# Substitutions in a nanobody against ribosomal protein bL9

A site built mostly from strands and loops poses a mixed chemical problem: a binder must cover nonpolar side chains while finding partners for the charged groups and backbone atoms beside them. Here the site belonged to the large ribosomal subunit protein bL9 from Phycisphaerae, and the binder was a 115-residue nanobody.

Target sequence: MPRIKLLLKESVKHVGKVGDVVEVSAGYARNYLIPHDLAVEPTPANIKKIEARRQEIERQEREKRAQQEALIKQLVGVEVTLERKTNEQGHLYGAVSATDIAKALQAQGFAIEPDEIILPGRLDHVDTYLAQVRFAEDLSAEVKVWVAPDAESKAAMEAARKAREQQPPPSQG

Starting nanobody: QLQLVESGGGLVQAGGSMRLSCAASRNLDNFTMGWHRQAPGKQRELVAKIAFDVAWLADSVKGRFTISRDNTKNTVYLQMNSLKVEDTAVYYCAAGSGLGGKGYWGQGTQVTVSS

Computed backbone of the complex, before any changes:
Amino acid sequence: MPRIKLLLKESVKHVGKVGDVVEVSAGYARNYLIPHDLAVEPTPANIKKIEARRQEIERQEREKRAQQEALIKQLVGVEVTLERKTNEQGHLYGAVSATDIAKALQAQGFAIEPDEIILPGRLDHVDTYLAQVRFAEDLSAEVKVWVAPDAESKAAMEAARKAREQQPPPSQG
Amino acid sequence: QLQLVESGGGLVQAGGSMRLSCAASRNLDNFTMGWHRQAPGKQRELVAKIAFDVAWLADSVKGRFTISRDNTKNTVYLQMNSLKVEDTAVYYCAAGSGLGGKGYWGQGTQVTVSS
Repeated sequence: MPRIKLLLKESVKHVGKVGDVVEVSAGYARNYLIPHDLAVEPTPANIKKIEARRQEIERQEREKRAQQEALIKQLVGVEVTLERKTNEQGHLYGAVSATDIAKALQAQGFAIEPDEIILPGRLDHVDTYLAQVRFAEDLSAEVKVWVAPDAESKAAMEAARKAREQQPPPSQG
Repeated sequence: QLQLVESGGGLVQAGGSMRLSCAASRNLDNFTMGWHRQAPGKQRELVAKIAFDVAWLADSVKGRFTISRDNTKNTVYLQMNSLKVEDTAVYYCAAGSGLGGKGYWGQGTQVTVSS
């Protein structure tokens, strides 16, 4: 199939960005790009029409990147503590999620969304974890996440400890 | 900048007891402390951890081992009772420092349980 040149109206993954003139197969153009209104003929009129939009999108992306870079710097040394109901061995009844961490960061004034958080694994015990806030492969920061027992769980653990102190020494075996 | 030094290992008869100590070079209040072990030919496994005075023990040692810490001595203990031959391993003390299971490790202490 011959290749044709199209002007992208939208950024298309693996193809190009808005305003790019790209060469694609005629089949791909006819069956995907054009029917979905993602590309048009690269006429001089269409190029001029798209250029202002392209420049505005690029400006917005640069501003967003700058804001993310500033936020990453503010995150250095930031910690969050999540208090959870646990059993006596510190196992949580439900694991801490990226949403839970995002809410804790938002409560401290950081505009972080759950999909920007990478967890080291399942956060289902009282422990210290290191989560990553990532905006891009080259733009990330680590945040320390303390998962601690809540007040009710602490009280239950203390009561259980005191009850064991009222008994003969625990079995050795 | 946290140094961990294990002590208390050695040879013990099956059914016996042993206490391991892990002395830290500074205060442990803000660390998750843990004991790992590695038996010959096996992968290292987490045996016990303690954070916020909450102890966790692996199923293989629950009821026989106890983890505790003494913050006045910057020391974590592993009390091992009713020892079995399969408890034979090198035992490592570990501390988390904002890295969630990553951090500082001691050099290990050998525990050998004879039948």

However plausible, the structures and binding effects were all computed, not measured. Numbering runs sequentially along each chain, not by an antibody scheme. Each design was made from the baseline, the best design up to that point, and compared with it.

## Threonine 32 to histidine

With threonine 32 changed to histidine, the binder was predicted to bind more loosely. Thr32, in the first binding loop (CDR1), had hydrogen-bonded to the target's Asp127 and Thr128. The variant could not be placed reliably, but a bulky ring plausibly could not reproduce the bonds of a small hydroxyl side chain. Thr32 stayed.

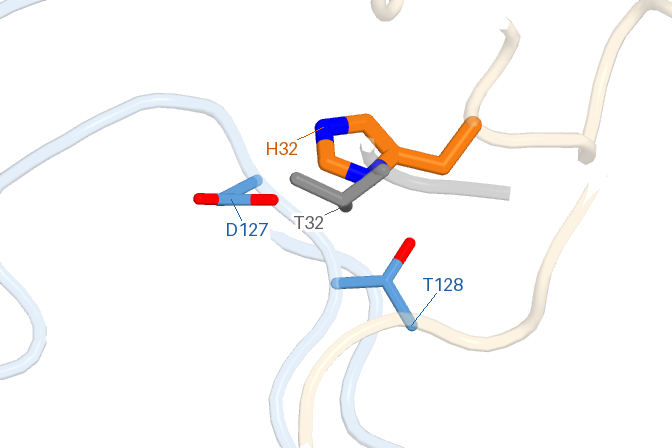
Threonine 32 to histidine, with the old side chain gray, the new one orange, and target Asp127 and Thr128 blue. In every panel, a dashed line is a polar contact in that particular model; the text goes by what most predictions agree on, which may be fewer bonds.

## Alanine 51 to tyrosine

According to the prediction, alanine 51 to tyrosine made the binder worse at holding the target. The methyl group of Ala51, in CDR2, had rested against the target's Val126. No dependable arrangement emerged for tyrosine, perhaps because its ring lacked room. Alanine was retained.

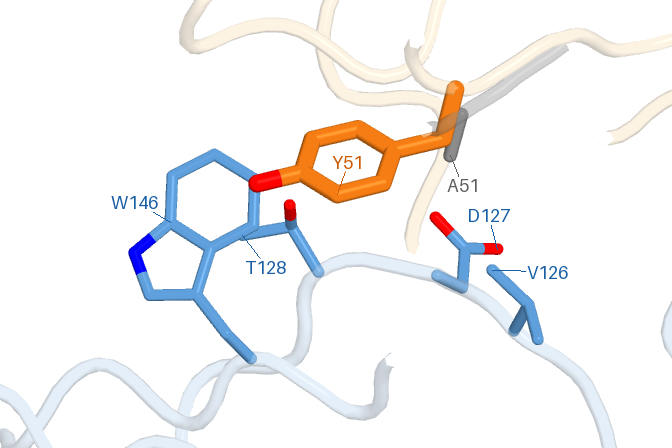
Alanine 51 to tyrosine, overlaid on the baseline pose, with target Val126, Asp127, Thr128 and Trp146.

## Phenylalanine 52 to leucine and tryptophan 56 to asparagine

After phenylalanine 52 to leucine and tryptophan 56 to asparagine, the binder was expected to bind more loosely. In CDR2, Phe52 had covered the target's Val126, Trp146, Ala148 and Pro149, while Trp56 lay against its His125. The new geometry was uncertain. Removing both aromatic side chains probably reduced buried surface, though neither substitution could be blamed alone. Both were dropped.

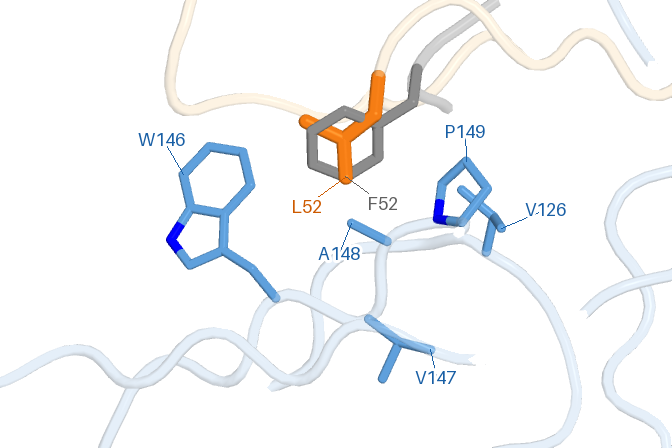
Phenylalanine 52 to leucine, with target Val126 and Trp146 through Pro149.

## Glycine 103 to proline

Glycine 103 to proline yielded a tighter binder in the prediction. Neither residue at this CDR3 position touched the target consistently. Elsewhere, binder Phe52 gained contact with target Val147, and binder Leu99 with target Pro120 and Gly121, while binder Ala51 lost its contact with target Val126. Proline restricts backbone rotation, so it may have steadied the loop in a useful shape. This design became the baseline.

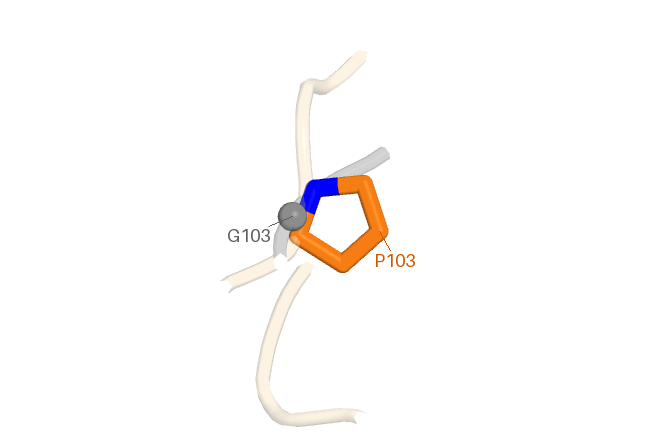
Glycine 103 to proline, with no target residue close enough to be drawn.

## Valine 54 to phenylalanine

Modelling valine 54 to phenylalanine suggested much poorer binding. Val54, in CDR2, had nestled among the target's Val126, Pro149 and Met157. The variant gave no trustworthy complex. Because phenylalanine is also nonpolar, the likely difficulty was its size or shape. Valine stayed.

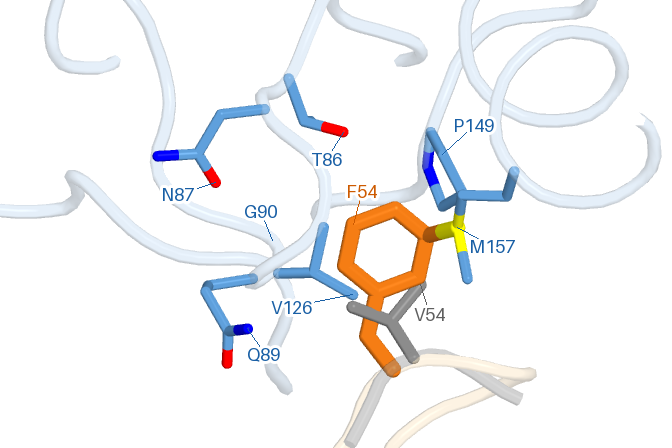
Valine 54 to phenylalanine, with target residues including Gln89, Val126, Pro149 and Met157.

## Phenylalanine 52 to leucine and leucine 99 to phenylalanine

The substitutions were phenylalanine 52 to leucine and leucine 99 to phenylalanine, and the predicted hold was far looser. Phe52 had covered its nonpolar patch. Leu99, in CDR3, had lain against the target's Pro120, Gly121 and Tyr129, with a backbone-to-backbone hydrogen bond to its Leu130. Either fit may have suffered, but the variant's placement was too uncertain to tell. Neither substitution was kept.

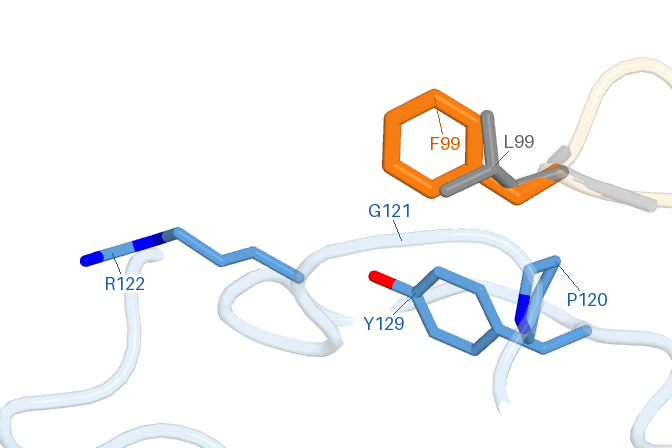
Leucine 99 to phenylalanine, with target Pro120, Gly121, Arg122 and Tyr129.

## Serine 97 to threonine and glycine 98 to proline

With serine 97 changed to threonine and glycine 98 to proline, the binder was predicted to bind more tightly. In CDR3, Ser97 had only grazed the target's Thr128, and Gly98 its Asp127 and Thr128. Thr97 now pressed against that aspartate and hydrogen-bonded to it, while Pro98 made no lasting contact. The new bond, a stiffer loop or both could have helped. Both substitutions entered the baseline.

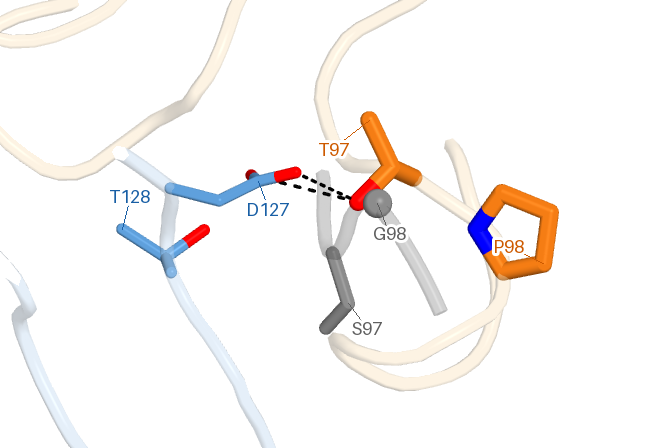
Serine 97 to threonine and glycine 98 to proline, with the old binder overlaid on the new pose beside target Asp127 and Thr128.

## Threonine 97 to serine

According to the prediction, returning threonine 97 to serine left the binder about as good at holding the target. Serine lost the packing against target Asp127 but kept the hydrogen bond, and added one to the backbone of target Thr128. Threonine's methyl group therefore seemed dispensable, which pointed to Pro98 as the main source of the preceding gain. The baseline kept Thr97.

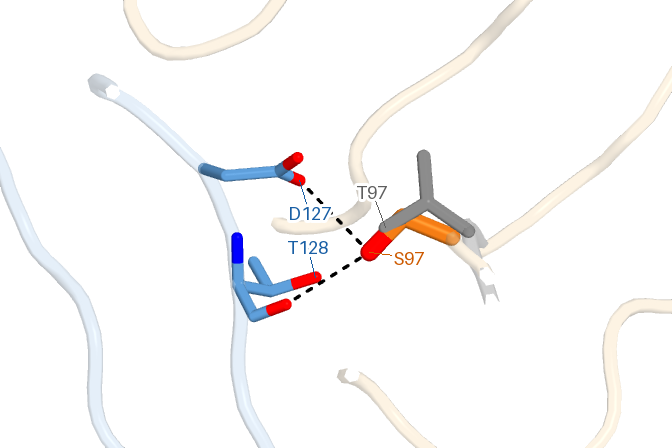
Threonine 97 to serine, with target Asp127 and Thr128.

## Phenylalanine 52 to valine

After phenylalanine 52 to valine, the binder was predicted to bind far more loosely. The ring had spanned the target's Val126 and Trp146 through Pro149, and the variant found no convincing placement. This single substitution isolated position 52, suggesting that a short, branched side chain could not cover so broad a patch. Phe52 remained.

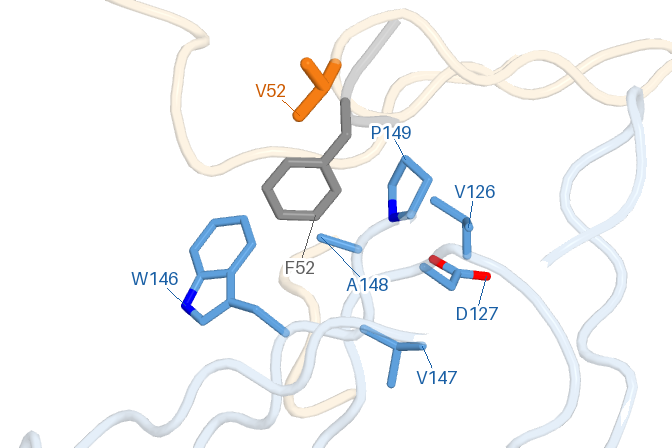
Phenylalanine 52 to valine, overlaid on the baseline pose, with target Val126, Asp127 and Trp146 through Pro149.

## Valine 54 to serine

Valine 54 to serine yielded a much looser binder in the prediction. Its bound structure was uncertain, but a small polar group would poorly replace valine against the target's nonpolar Val126, Pro149 and Met157. Together with the phenylalanine result, this suggested a need for both modest size and nonpolar character. Val54 was retained.

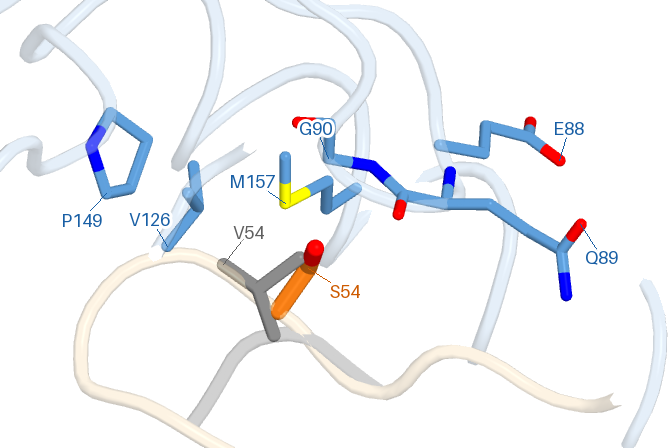
Valine 54 to serine, overlaid on the baseline pose, with target residues including Val126, Pro149 and Met157.

## Alanine 55 to serine

Modelling alanine 55 to serine suggested essentially unchanged binding. Both residues, in CDR2, merely brushed the target's Glu88 and Gln89. At this fringe of the interface, an added hydroxyl apparently gained and cost little. The baseline kept alanine.

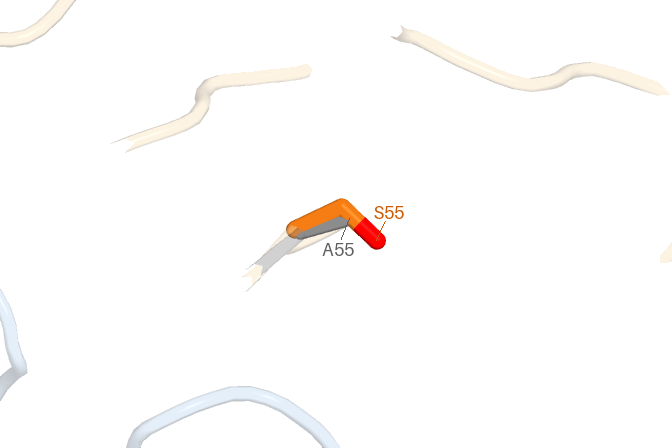
Alanine 55 to serine, with no target residue near enough to appear.

## Aspartate 29 to glycine

The substitution was aspartate 29 to glycine, and the predicted hold was tighter. Asp29, in CDR1, had made only glancing contact with the target's Trp146, and glycine had no steady partner. Nearby, binder Phe31 settled against target Thr128 and Trp146, while binder Asn30 lost its packing on that tryptophan. Glycine's backbone freedom may have let the loop present an aromatic ring in place of a polar amide. This design became the baseline.

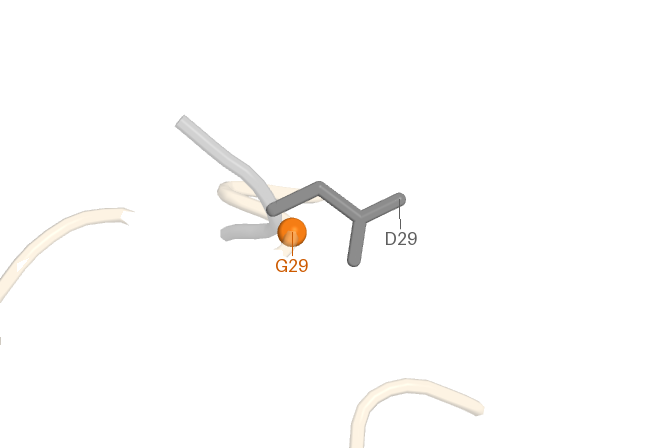
Aspartate 29 to glycine, with no target residue within drawing range.

## Asparagine 30 to leucine and tryptophan 56 to phenylalanine

With asparagine 30 changed to leucine and tryptophan 56 to phenylalanine, the binder was predicted to bind far more loosely. Asn30 had only skimmed the target's Thr128 and Trp146, whereas Trp56 had leaned on its Gln89 and His125. No reliable complex emerged. A smaller ring or a disturbed CDR1 could have been responsible, and both substitutions were discarded.

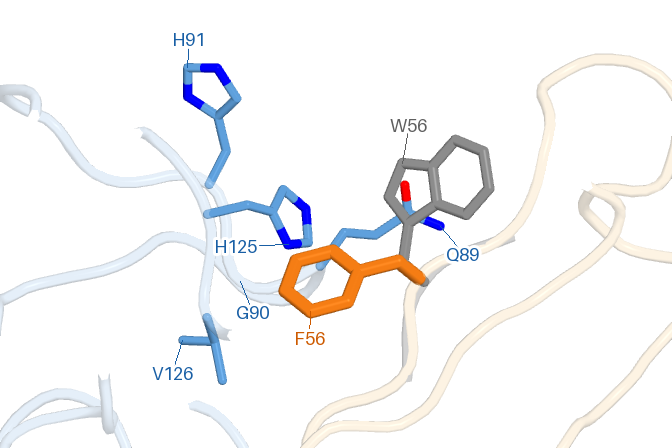
Tryptophan 56 to phenylalanine, overlaid on the baseline pose, with target residues including Gln89 and His125.

## Phenylalanine 52 to leucine and glycine 101 to tyrosine

According to the prediction, phenylalanine 52 to leucine with glycine 101 to tyrosine made the binder much worse at holding the target. Leu52 still reached the target's Val126, Trp146 and Ala148, but missed Val147 and Pro149. In CDR3, Tyr101 lay against target Thr128 and Leu130, where glycine had scarcely reached Leu130.

Binder Ala51 gained contact with target Asp127, and the backbone of binder Leu57 hydrogen-bonded to target Gln89. However, binder Phe31 lost its packing, and binder Thr32 lost its bond to the backbone of target Thr128. The added contacts apparently did not repay these losses, and the baseline stood.

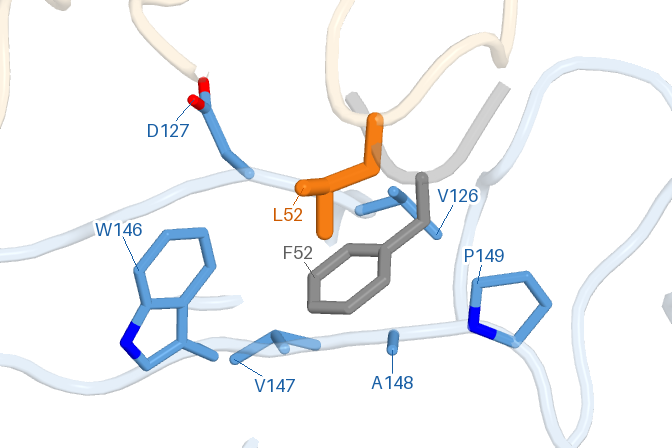
Phenylalanine 52 to leucine, with target Val126, Asp127 and Trp146 through Pro149.

## Leucine 99 to histidine

After leucine 99 to histidine, the binder was expected to bind far more loosely. Histidine preserved the packing on target Pro120 and Tyr129 and the backbone bond to target Leu130. It lost contact with target Gly121 but added a hydrogen bond to the backbone of target Pro120. These modest changes did not explain so large a drop, though partly burying a polar ring may have been costly. Leucine stayed.

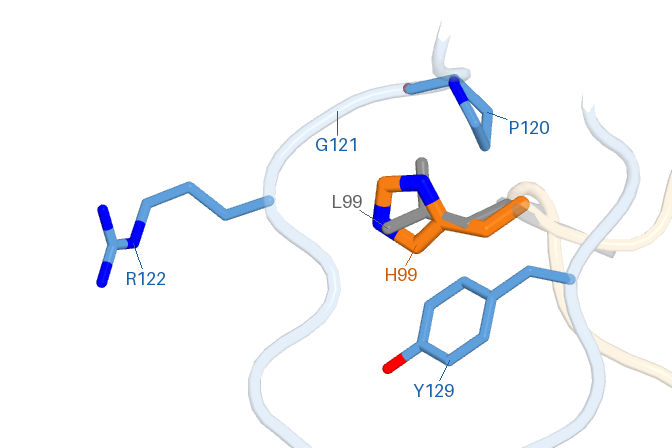
Leucine 99 to histidine, with target Pro120, Gly121, Arg122 and Tyr129.

## The resulting design and the target's preferences

The best design carried aspartate 29 to glycine, serine 97 to threonine, glycine 98 to proline and glycine 103 to proline. Its predicted binding was far better than that of the starting nanobody, and its interface was modelled with moderate confidence.

Final nanobody: QLQLVESGGGLVQAGGSMRLSCAASRNLGNFTMGWHRQAPGKQRELVAKIAFDVAWLADSVKGRFTISRDNTKNTVYLQMNSLKVEDTAVYYCAAGTPLGGKPYWGQGTQVTVSS

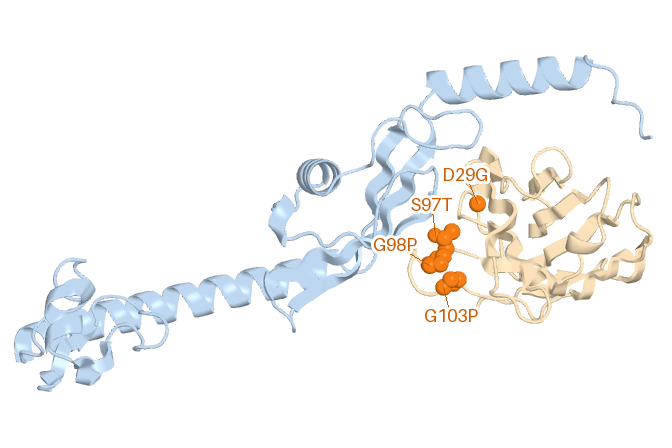
The final complex, with the target pale blue, the binder pale orange, and side chains that differ from the start as orange spheres.

The predictions favored a nonpolar core on the binder: a broad aromatic ring at 52 over target Val126 and Trp146 through Pro149, a compact valine at 54, and leucine at 99 against target Pro120 and Tyr129. Around it, they favored a small residue at 51 and threonine at 32 for hydrogen bonding. The binder's Phe31 and Trp56 added aromatic packing, and its Lys49 formed a salt bridge with target Asp127, although none of these three was tested alone.

The predicted gains came with glycine at 29 and prolines at 98 and 103, which probably acted through loop shape. The changes to avoid, by the same predictions, were bulky rings at 32, 51 or 54, a smaller side chain at 52, and polar groups at 54 or 99.